The target is a TrmH family RNA methyltransferase from Traorella.

Target sequence: MEVIRSLQNTRIKSWCKLHEKKYREKEQQFLIENEHLINEAISAHLLETLILKEDEKISFDFEGPVYYVSEEVMKKLKMSQSLPACMGVCRIPKTNQHLGNKIILCDDIQDPGNVGTMIRSAYAFGFDSFIVSNLSADLYNDKTLRSTQGAIFHMNVCRGNLVDFITLLKRKDYKIYATSLKDAKGLSEFKNEEKIVLIFGNEGRGVRQELLEMADDRIFIEMNRFESLNVAMAATICCYWFRS

Starting minibinder: GSLYFSFSPEIRRLLKEFFSNPENFALLLYPDLGDDEEKYKLLLELMRKVRKAKNKKEAKEVVKEFDKEHGAGFAKRLMKNEAFQIYLDIFEE

Folding the sequences together gives this model.
């Protein structure tokens, strides 16, 4: 196998552009860089290209294109501080228009780690779709991807206008709940519904007023502290309460 | 710093059930403590040991002992983790 050593190679330049959100959106592709995520991408049929560092002995059950790169090329491609042994180029999947029964909406959640953890919890507890607002952290940011531990490959995820989604889902008889510290009922007062939407909001401001007014009810987690929980922790507790 | 949570009886029951499964523990701790498969396996092993603790003091000692054996710095990072603090607070009903 030929090893790509030149930093000026056209493929290397193109892959490096995927570090930036605008090019991920333009190409409908993203990068991953650990063995676990690569195996998850293969299982989901989303891995398009495998990239291996020349001196690594790692193998994958993958029948698509494989490229070997020098250490210097891998240093240019990597997204983390550590030098990875392997990387992958993945396709961003089309969103499934069938949203399923249990849906998460994220209103301007800024921290990629929070988004990733929330995706993991949604998947673990039987939620079907995960939708982030346009101002939320990018779904295919390296930190978001790592924080999902591969759950993103098994979830129906997209970015979109939350008002549009809520409007549609109200017509389909979903129960729509938003987290809030004001005018809310305790989580334990709610029954586990078959068709539900949970709305979580910005780490500082919470769910914006417009969405709160569209919700059927507001939820808070019954606790006696002046500080609210981290949004990913709150989402995990709610997903567990409403689990399938 | 150290947070103390005063959850309602219903939420405390839910959390006790939640944390009885080591994988639920790992789910919340993974972003901070287990960023590769080897570390994730170590985290699961740690959580199986921690869930057997009878009180807050014993849980902290299990973490410290595990940290000495594996040199991973788990104790320091775990003590800062919100989910672990919630778990510890369940003991102090």
């Amino acid at each position: 196998m030929e090893v790509i050593r030149s930093l000026q190679n056209t493929r290397i330049k193109s892959w490096c552009k995927l570090h930036e959100k605008k090019y991920r959106e333009k190409e409908q592709q993203f990068l991953i860089e650990n063995e676990h995520l690569i195996n998850e991408a293969i299982s989901a049929h989303l891995l398009e290209t495998l990239i291996l560092k020349e001196d690594e002995k790692i193998s994958f059950d993958f029948e698509g294109p494989v490229y070997y790169v020098s250490e210097e090329v891998m240093k240019k491609l990597k997204m983390s501080q550590s030098l990875p042994a392997c990387m992958g180029v993945c396709r961003i999947p089309k969103t499934n228009q069938h949203l399923g029964n249990k849906i998460i909406l994220c209103d301007d959640i800024q921290d990629p780690g929070n988004v990733g953890t929330m995706i993991r919890s949604a998947y673990a507890f039987g939620f079907d779709s995960f939708i982030v607002s346009n101002l939320s952290a990018d779904l295919y940011n390296d930190k978001t991807l790592r924080s999902t531990q591969g759950a993103i490959f098994h979830m129906n995820v997209c970015r979109g206008n939350l008002v549009d989604f809520i409007t549609l889902l109200k017509r389909k008889d979903y129960k729509i709940y938003a987290t809030s510290l004001k005018d809310a009922k305790g989580l334990s007062e709610f029954k586990n519904e078959e068709k539900i939407v949970l709305i979580f909001g910005n780490e500082g401001r919470g769910v914006r007023q417009e969405l709160l007014e569209m919700a059927d009810d507001r939820i808070f987690i019954e606790m006696n502290r002046f500080e609210s929980l981290n949004v990913a922790m709150a989402a995990t507790i709610c997903c567990y309460w409403f689990r399938s | 710093g150290s947070l103390y949570f005063s959850f309602s009886p219903e939420i405390r029951r839910l959390l006790k059930e939640f944390f009885s499964n080591p994988e639920n523990f790992a789910l919340l701790l993974y972003p901070d403590l287990g960023d590769d498969e080897e570390k994730y396996k170590l985290l699961l092993e740690l959580m199986r040991k921690v869930r057997k603790a009878k009180n807050k003091k014993e849980a902290k000692e299990v973490v410290k002992e595990f940290d000495k054996e594996h040199g991973a710095g788990f104790a320091k990072r775990l003590m800062k983790n919100e989910a672990f603090q919630i778990y510890l607070d369940i003991f102090e009903e």

Every structure and binding effect described here is a computed prediction, not a measurement.

In the starting binder, F5 rests against target M223 and L229, F7 meets I221 and M223, and A83 grazes M233. Could F to V at position 5, F to L at position 7 and A to E at position 83 weaken the interaction?

Prediction: Yes, it likely weakens greatly, so the starting binder remains the working design. V5 loses touch with the target and L7 keeps only M223, although E83 settles against M233. The smaller loop residues probably cover this greasy patch poorly.

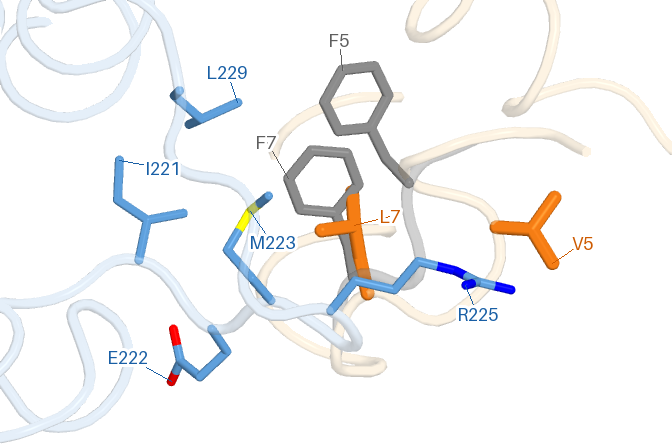
F to L at binder position 7 and F to V at position 5 near target I221, M223 and L229, with old side chains gray, new ones orange and target residues blue. In every panel, a dashed line is a polar contact in that particular model; some don't hold up in repeat predictions, and the text doesn't count them.

Binder L14 lies against target Y240 and W241, and L28 against M233 and T236. After L to I at position 14 and L to N at position 28, does the binder bind more or less avidly?

Prediction: Less avidly, it seems, and the variant is dropped. I14 retains only W241, while N28 keeps both neighbors and hydrogen-bonds to T236. That bond may not repay the loss of nonpolar contact.

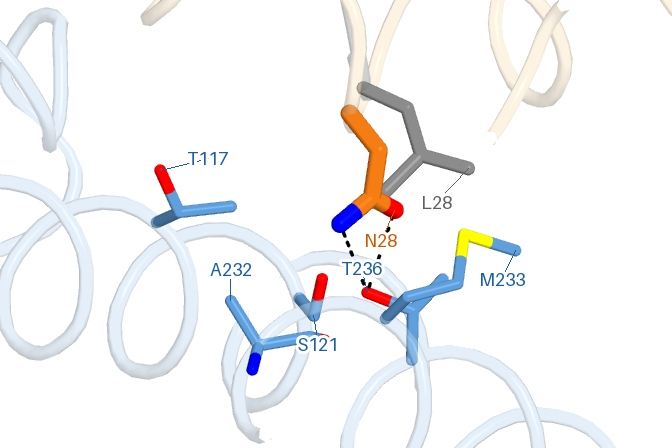
L to N at binder position 28, near target M233 and T236.

Binder Y4 has no lasting target contact, L28 meets target M233 and T236, and I86 also meets M233. True or false: Y to M at position 4, L to I at position 28 and I to K at position 86 would favor binding.

Prediction: False; they would strongly disfavor it, and the working design stands. No reliable bound arrangement emerges, so contacts cannot explain the result, though a charged lysine beside M233 is a plausible liability.

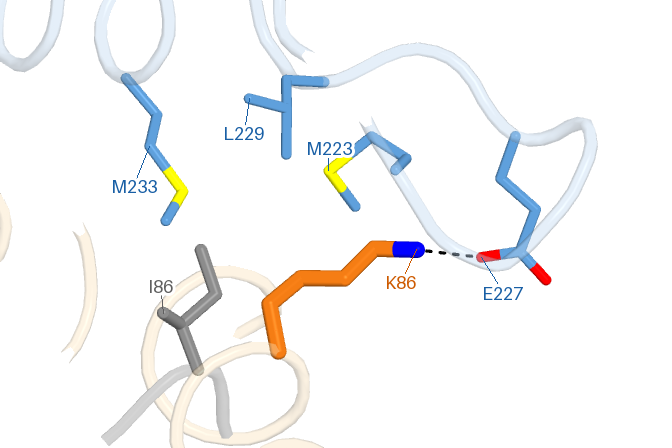
I to K at binder position 86, near target L229 and M233.

Binder F5 touches target M223 and L229, S6 shares a backbone hydrogen bond with N224, and L14 touches Y240 and W241. What do F to Y at position 5, S to Y at position 6 and L to W at position 14 do to affinity?

Prediction: They reduce it sharply and are discarded. Y6 keeps the backbone bond and W14 both aromatic partners, but Y5 disengages, and binder I11, L27 and E82 each lose a contact. The added bulk may unsettle the wider fit.

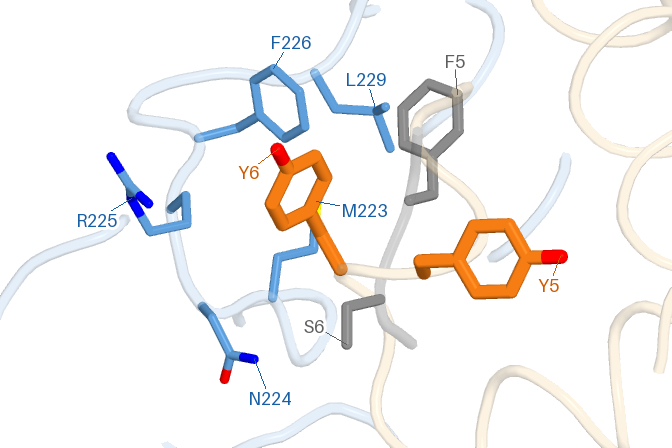
S to Y at binder position 6 and F to Y at position 5, near target M223, N224 and R225.

Alongside those same contacts of F5 and L14, binder F18 sits against target F125, T236 and Y240. How would you describe the impact on binding of F to Y at position 5, L to Y at position 14 and F to M at position 18?

Prediction: Strongly negative, most likely, so none is kept. Y5 only brushes target N224, Y14 loses Y240, and M18 retains all three partners. Poorer nonpolar packing at several sites could be responsible.

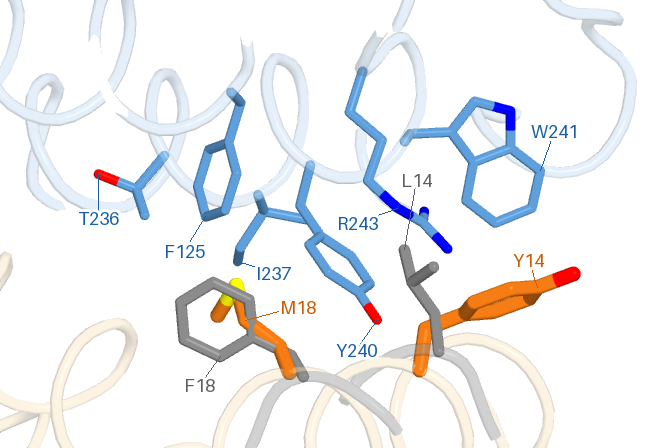
F to M at binder position 18 and L to Y at position 14, near target F125, Y240 and W241.

Binder P31 skims target T117 and S147, and Y40 skims R120. Could you say whether P to A at position 31 and Y to E at position 40 are favorable for binding?

Prediction: Yes, favorable, and this variant becomes the working design. A31 nestles against target G113, E40 hydrogen-bonds to Q149, and binder E37 now reaches N34 and the backbone of E35. Alanine may allow a close approach while glutamate adds a polar anchor, but their shares cannot be separated.

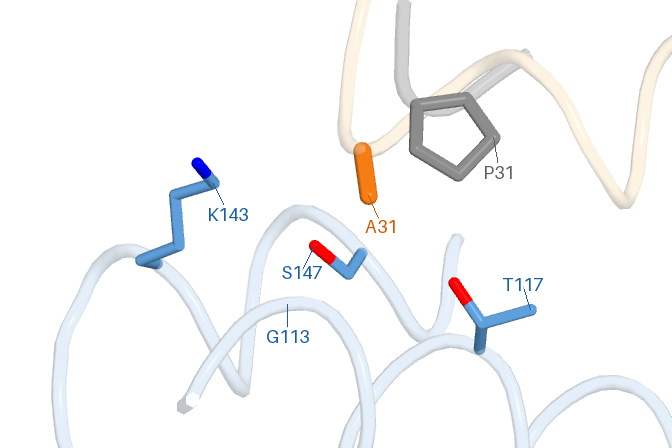
P to A at binder position 31, near target G113, T117 and S147.

Binder S2 makes no persistent contact, while L27 leans on target R120 and S121. Could S to G at position 2 and L to M at position 27 weaken the interaction?

Prediction: Unlikely; it should stay similar, and the working design is unchanged. G2 remains unengaged, and M27 adds target F125 to its partners. One flexible nonpolar side chain apparently serves about as well as another here.

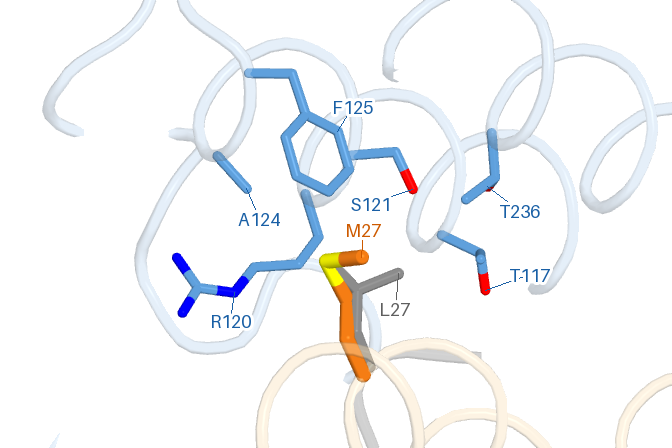
L to M at binder position 27, near target R120, S121 and F125.

Binder A31 adjoins target G113, and E37 touches N34 and bonds to the backbone of E35, despite their like charges. After A to E at position 31 and E to S at position 37, is binding more or less avid?

Prediction: Less avid, it seems, so both are set aside. E31 forms a salt bridge with target K143 but leaves G113, S37 disengages, and binder E40 loses its bond to Q149. One new ion pair apparently cannot replace those contacts.

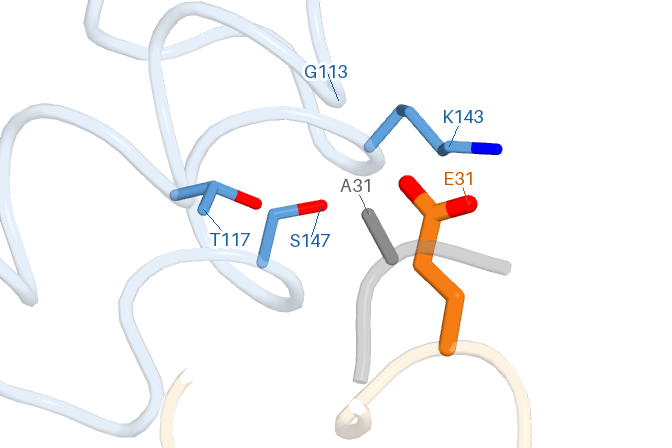
A to E at binder position 31, near target G113 and K143.

Binder F7 now spans target I221, M223 and L229, while L15 meets I237. True or false: F to L at position 7 and L to Q at position 15 would favor binding.

Prediction: False; they would disfavor it heavily and are not adopted. The model finds no dependable placement for the binder. Both substitutions remove hydrophobic surface, a plausible cause, and leucine at position 7 has now appeared in two large predicted losses.

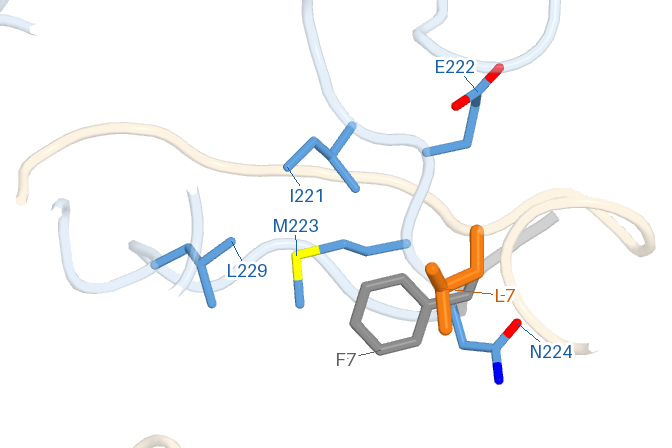
F to L at binder position 7, near target I221, M223 and L229.

Binder L14 contacts target Y240 and W241, and D35 lightly brushes R146. What do L to R at position 14 and D to G at position 35 do to affinity?

Prediction: They reduce it, leaving the working design in place. R14 keeps W241, loses Y240 and brings positive charge close to target R243, while G35 still brushes R146. Repulsion and lost packing may both contribute.

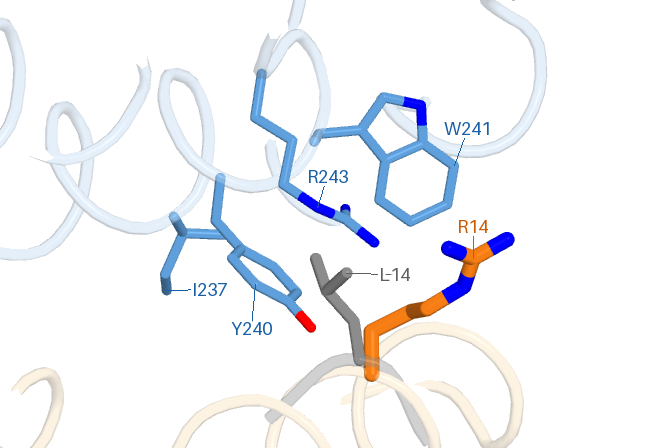
L to R at binder position 14, near target Y240, W241 and R243.

Binder E17 touches target Y240 and forms a salt bridge with R243, L27 meets R120 and S121, and E37 meets N34 and E35. How would you describe the impact on binding of E to R at position 17, L to M at position 27 and E to D at position 37?

Prediction: Negligible, most likely, and nothing is carried forward. R17 keeps Y240 but faces R243 with like charge, M27 again reaches F125, and D37 bonds to N34 and pairs with target R146. The gained salt bridge may offset the lost one.

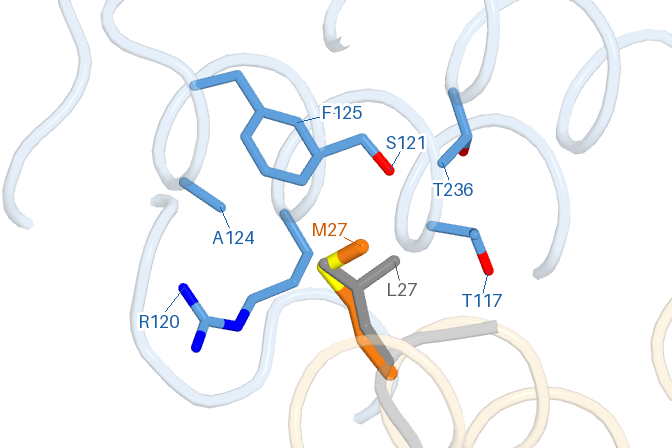
L to M at binder position 27, beside target R120, S121 and F125.

Binder L27 meets target R120 and S121, A31 meets G113, and E82 touches L229 and bonds to the N230 backbone. Are L to M at position 27, A to E at position 31 and E to Q at position 82 favorable for binding?

Prediction: No, unfavorable, so the working design stays. M27 and Q82 keep their partners and add others, but E31 leaves G113 and only grazes target K143. Since M27 appears in two neutral variants and E31 in another predicted loss, glutamate at position 31 is the likelier culprit.

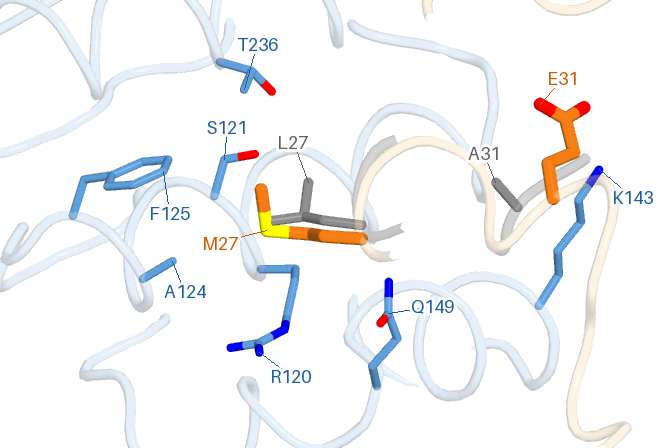
L to M at binder position 27 and A to E at position 31, near target R120, F125 and K143.

Binder S8 pairs backbone to backbone with target E222, and D36 lies at the fringe of S82 and R146. Could S to N at position 8 and D to K at position 36 weaken the interaction?

Prediction: Yes, it likely weakens, and neither is retained. N8 preserves the backbone bond, whereas K36 makes no lasting contact. Reversing the charge near target R146 may be the cost.

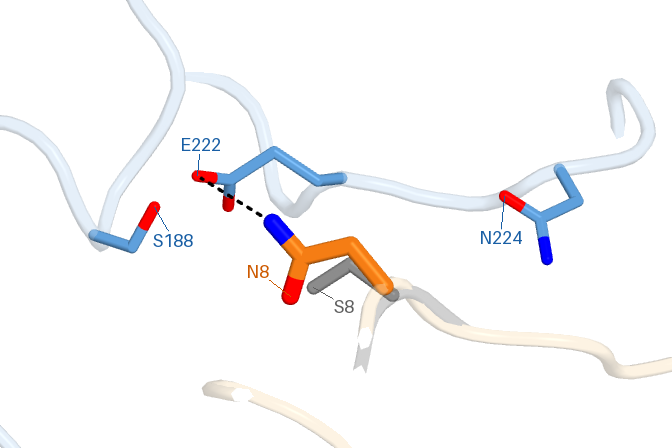
S to N at binder position 8, near target E222.

Binder L14 and F18 share target Y240, with L14 also touching W241 and F18 touching F125 and T236. After L to F at position 14 and F to H at position 18, does the binder hold on more or less avidly?

Prediction: Far less avidly, it seems, and the variant is dropped. No trustworthy complex emerges to inspect. A bulkier residue beside a more polar one may suit this aromatic cluster badly.

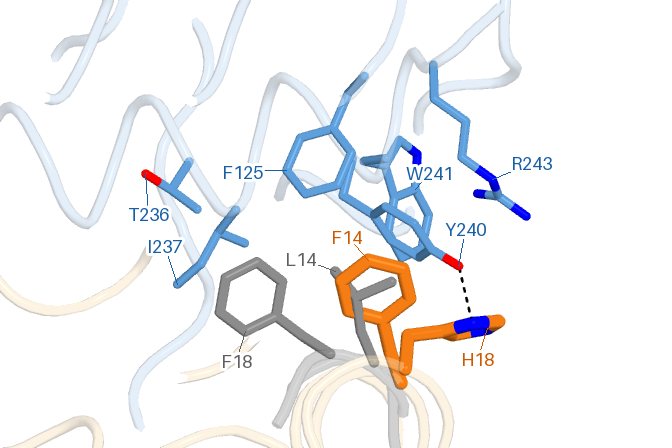
L to F at binder position 14 and F to H at position 18, near target F125, Y240 and W241.

In the working design, F5 touches target R225 and L229, L27 touches R120 and S121, and Y30 touches Q149. True or false: F to M at position 5, L to F at position 27 and Y to F at position 30 would favor binding.

Prediction: True, and this variant becomes the working design. F27 adds target T117, F30 keeps Q149, and binder F19 and A83 both engage M233. The ring at position 27 may fill its site better, though no substitution is isolated. M5 makes no stable contact, so contact there appears dispensable.

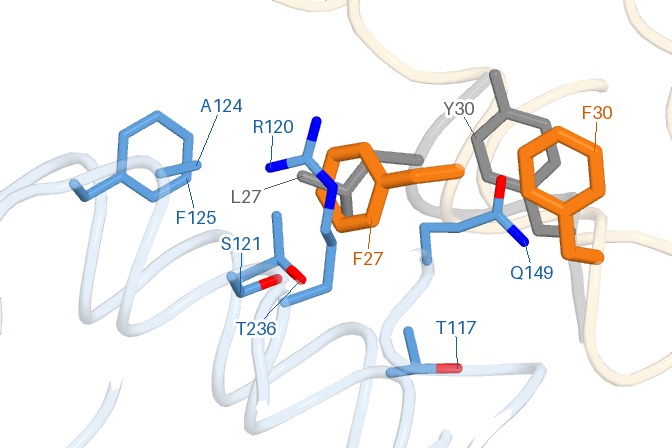
L to F at binder position 27 and Y to F at position 30, near target T117, R120, S121 and Q149.

Binder E82 lies along target L229 and N230, bonding to the latter's backbone, while I86 just reaches M233. What do E to D at position 82 and I to M at position 86 do to affinity?

Prediction: They reduce it greatly and are discarded. D82 loses its contacts, and M86 engages M233 while binder F19 lets go of it. Aspartate is probably too short to reach the N230 backbone.

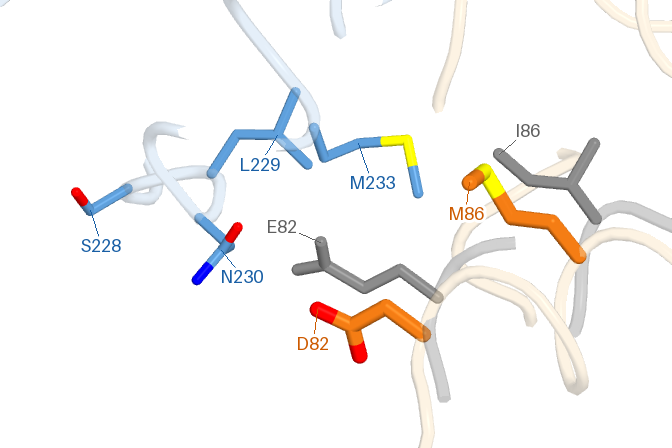
E to D at binder position 82 and I to M at position 86, near target L229, N230 and M233.

Binder E10 rests on target S188, and D36 now hydrogen-bonds to both the side chain and backbone of target S82. How would you describe the impact on binding of E to Y at position 10 and D to L at position 36?

Prediction: Strongly negative, most likely, so the working design holds. Y10 keeps S188 and adds W241, but L36 disengages. Leucine's side chain cannot form hydrogen bonds, which may explain the loss.

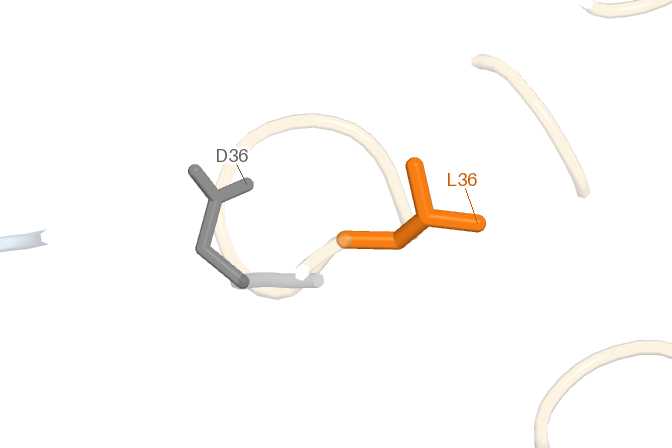
D to L at binder position 36, with the old binder laid onto the new pose and no target residue close enough to draw.

Binder L3 leans against target R225, and E40 hydrogen-bonds to Q149. Could you say whether L to S at position 3 and E to A at position 40 are favorable for binding?

Prediction: No, very unfavorable, and neither is kept. Both shorter side chains lose touch with the target, and binder F7, F19 and F27 each shed a contact. These outlying residues may help seat the whole interface.

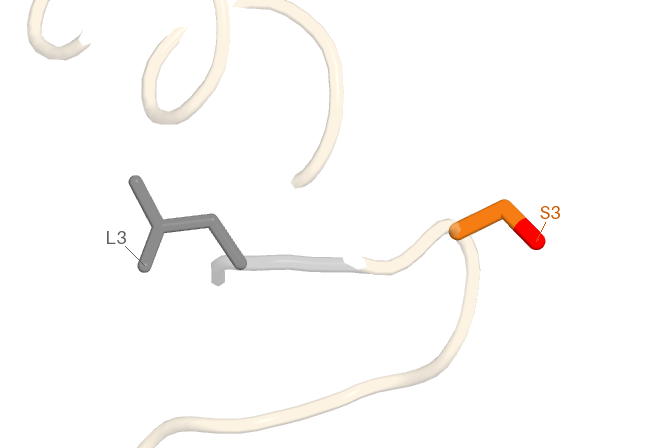
L to S at binder position 3, with the old binder laid onto the new pose and no target residue near enough to show.

The best design overall carries F to M at position 5, L to F at position 27, Y to F at position 30, P to A at position 31 and Y to E at position 40. It is predicted to bind far better than the starting binder, with a confidently modelled interface.

Final minibinder: GSLYMSFSPEIRRLLKEFFSNPENFAFLLFADLGDDEEKEKLLLELMRKVRKAKNKKEAKEVVKEFDKEHGAGFAKRLMKNEAFQIYLDIFEE

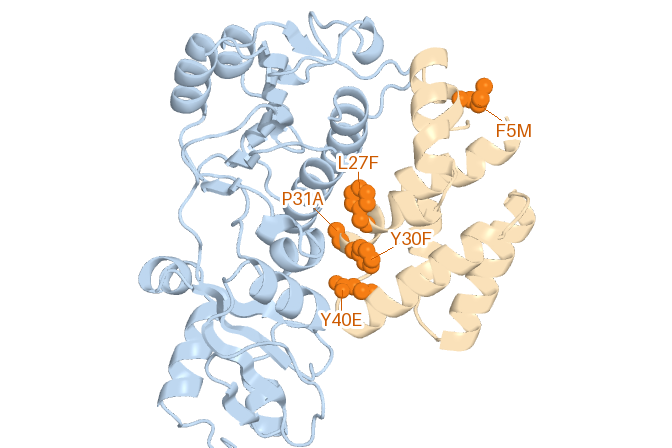
The final complex, with the target pale blue, the binder pale orange and side chains that differ from the start as orange spheres.

The predictions favor a hydrophobic core with polar anchors around it, although substitutions always come in groups, so individual preferences are inferences. Binder F7 and I11 cover the region around target I221, flanked by backbone bonds from positions 6 and 8 to N224 and E222. L14, L15 and F18 meet target I237, Y240, W241 and F125, and every variant replacing L14 is predicted to bind worse. Further along, the models favor phenylalanine at position 27 against target T117, R120 and S121, phenylalanine at position 30 against Q149, and a small residue at position 31 beside G113.

At the rim, they favor hydrogen-bonding side chains of suitable reach: binder D36 for target S82, E40 for Q149 and E82 for the N230 backbone. They argue against shrinking binder F7, making positions 15, 18 or 28 polar, placing glutamate at position 31, putting positive charge at positions 14 or 36, and trimming the rim anchors.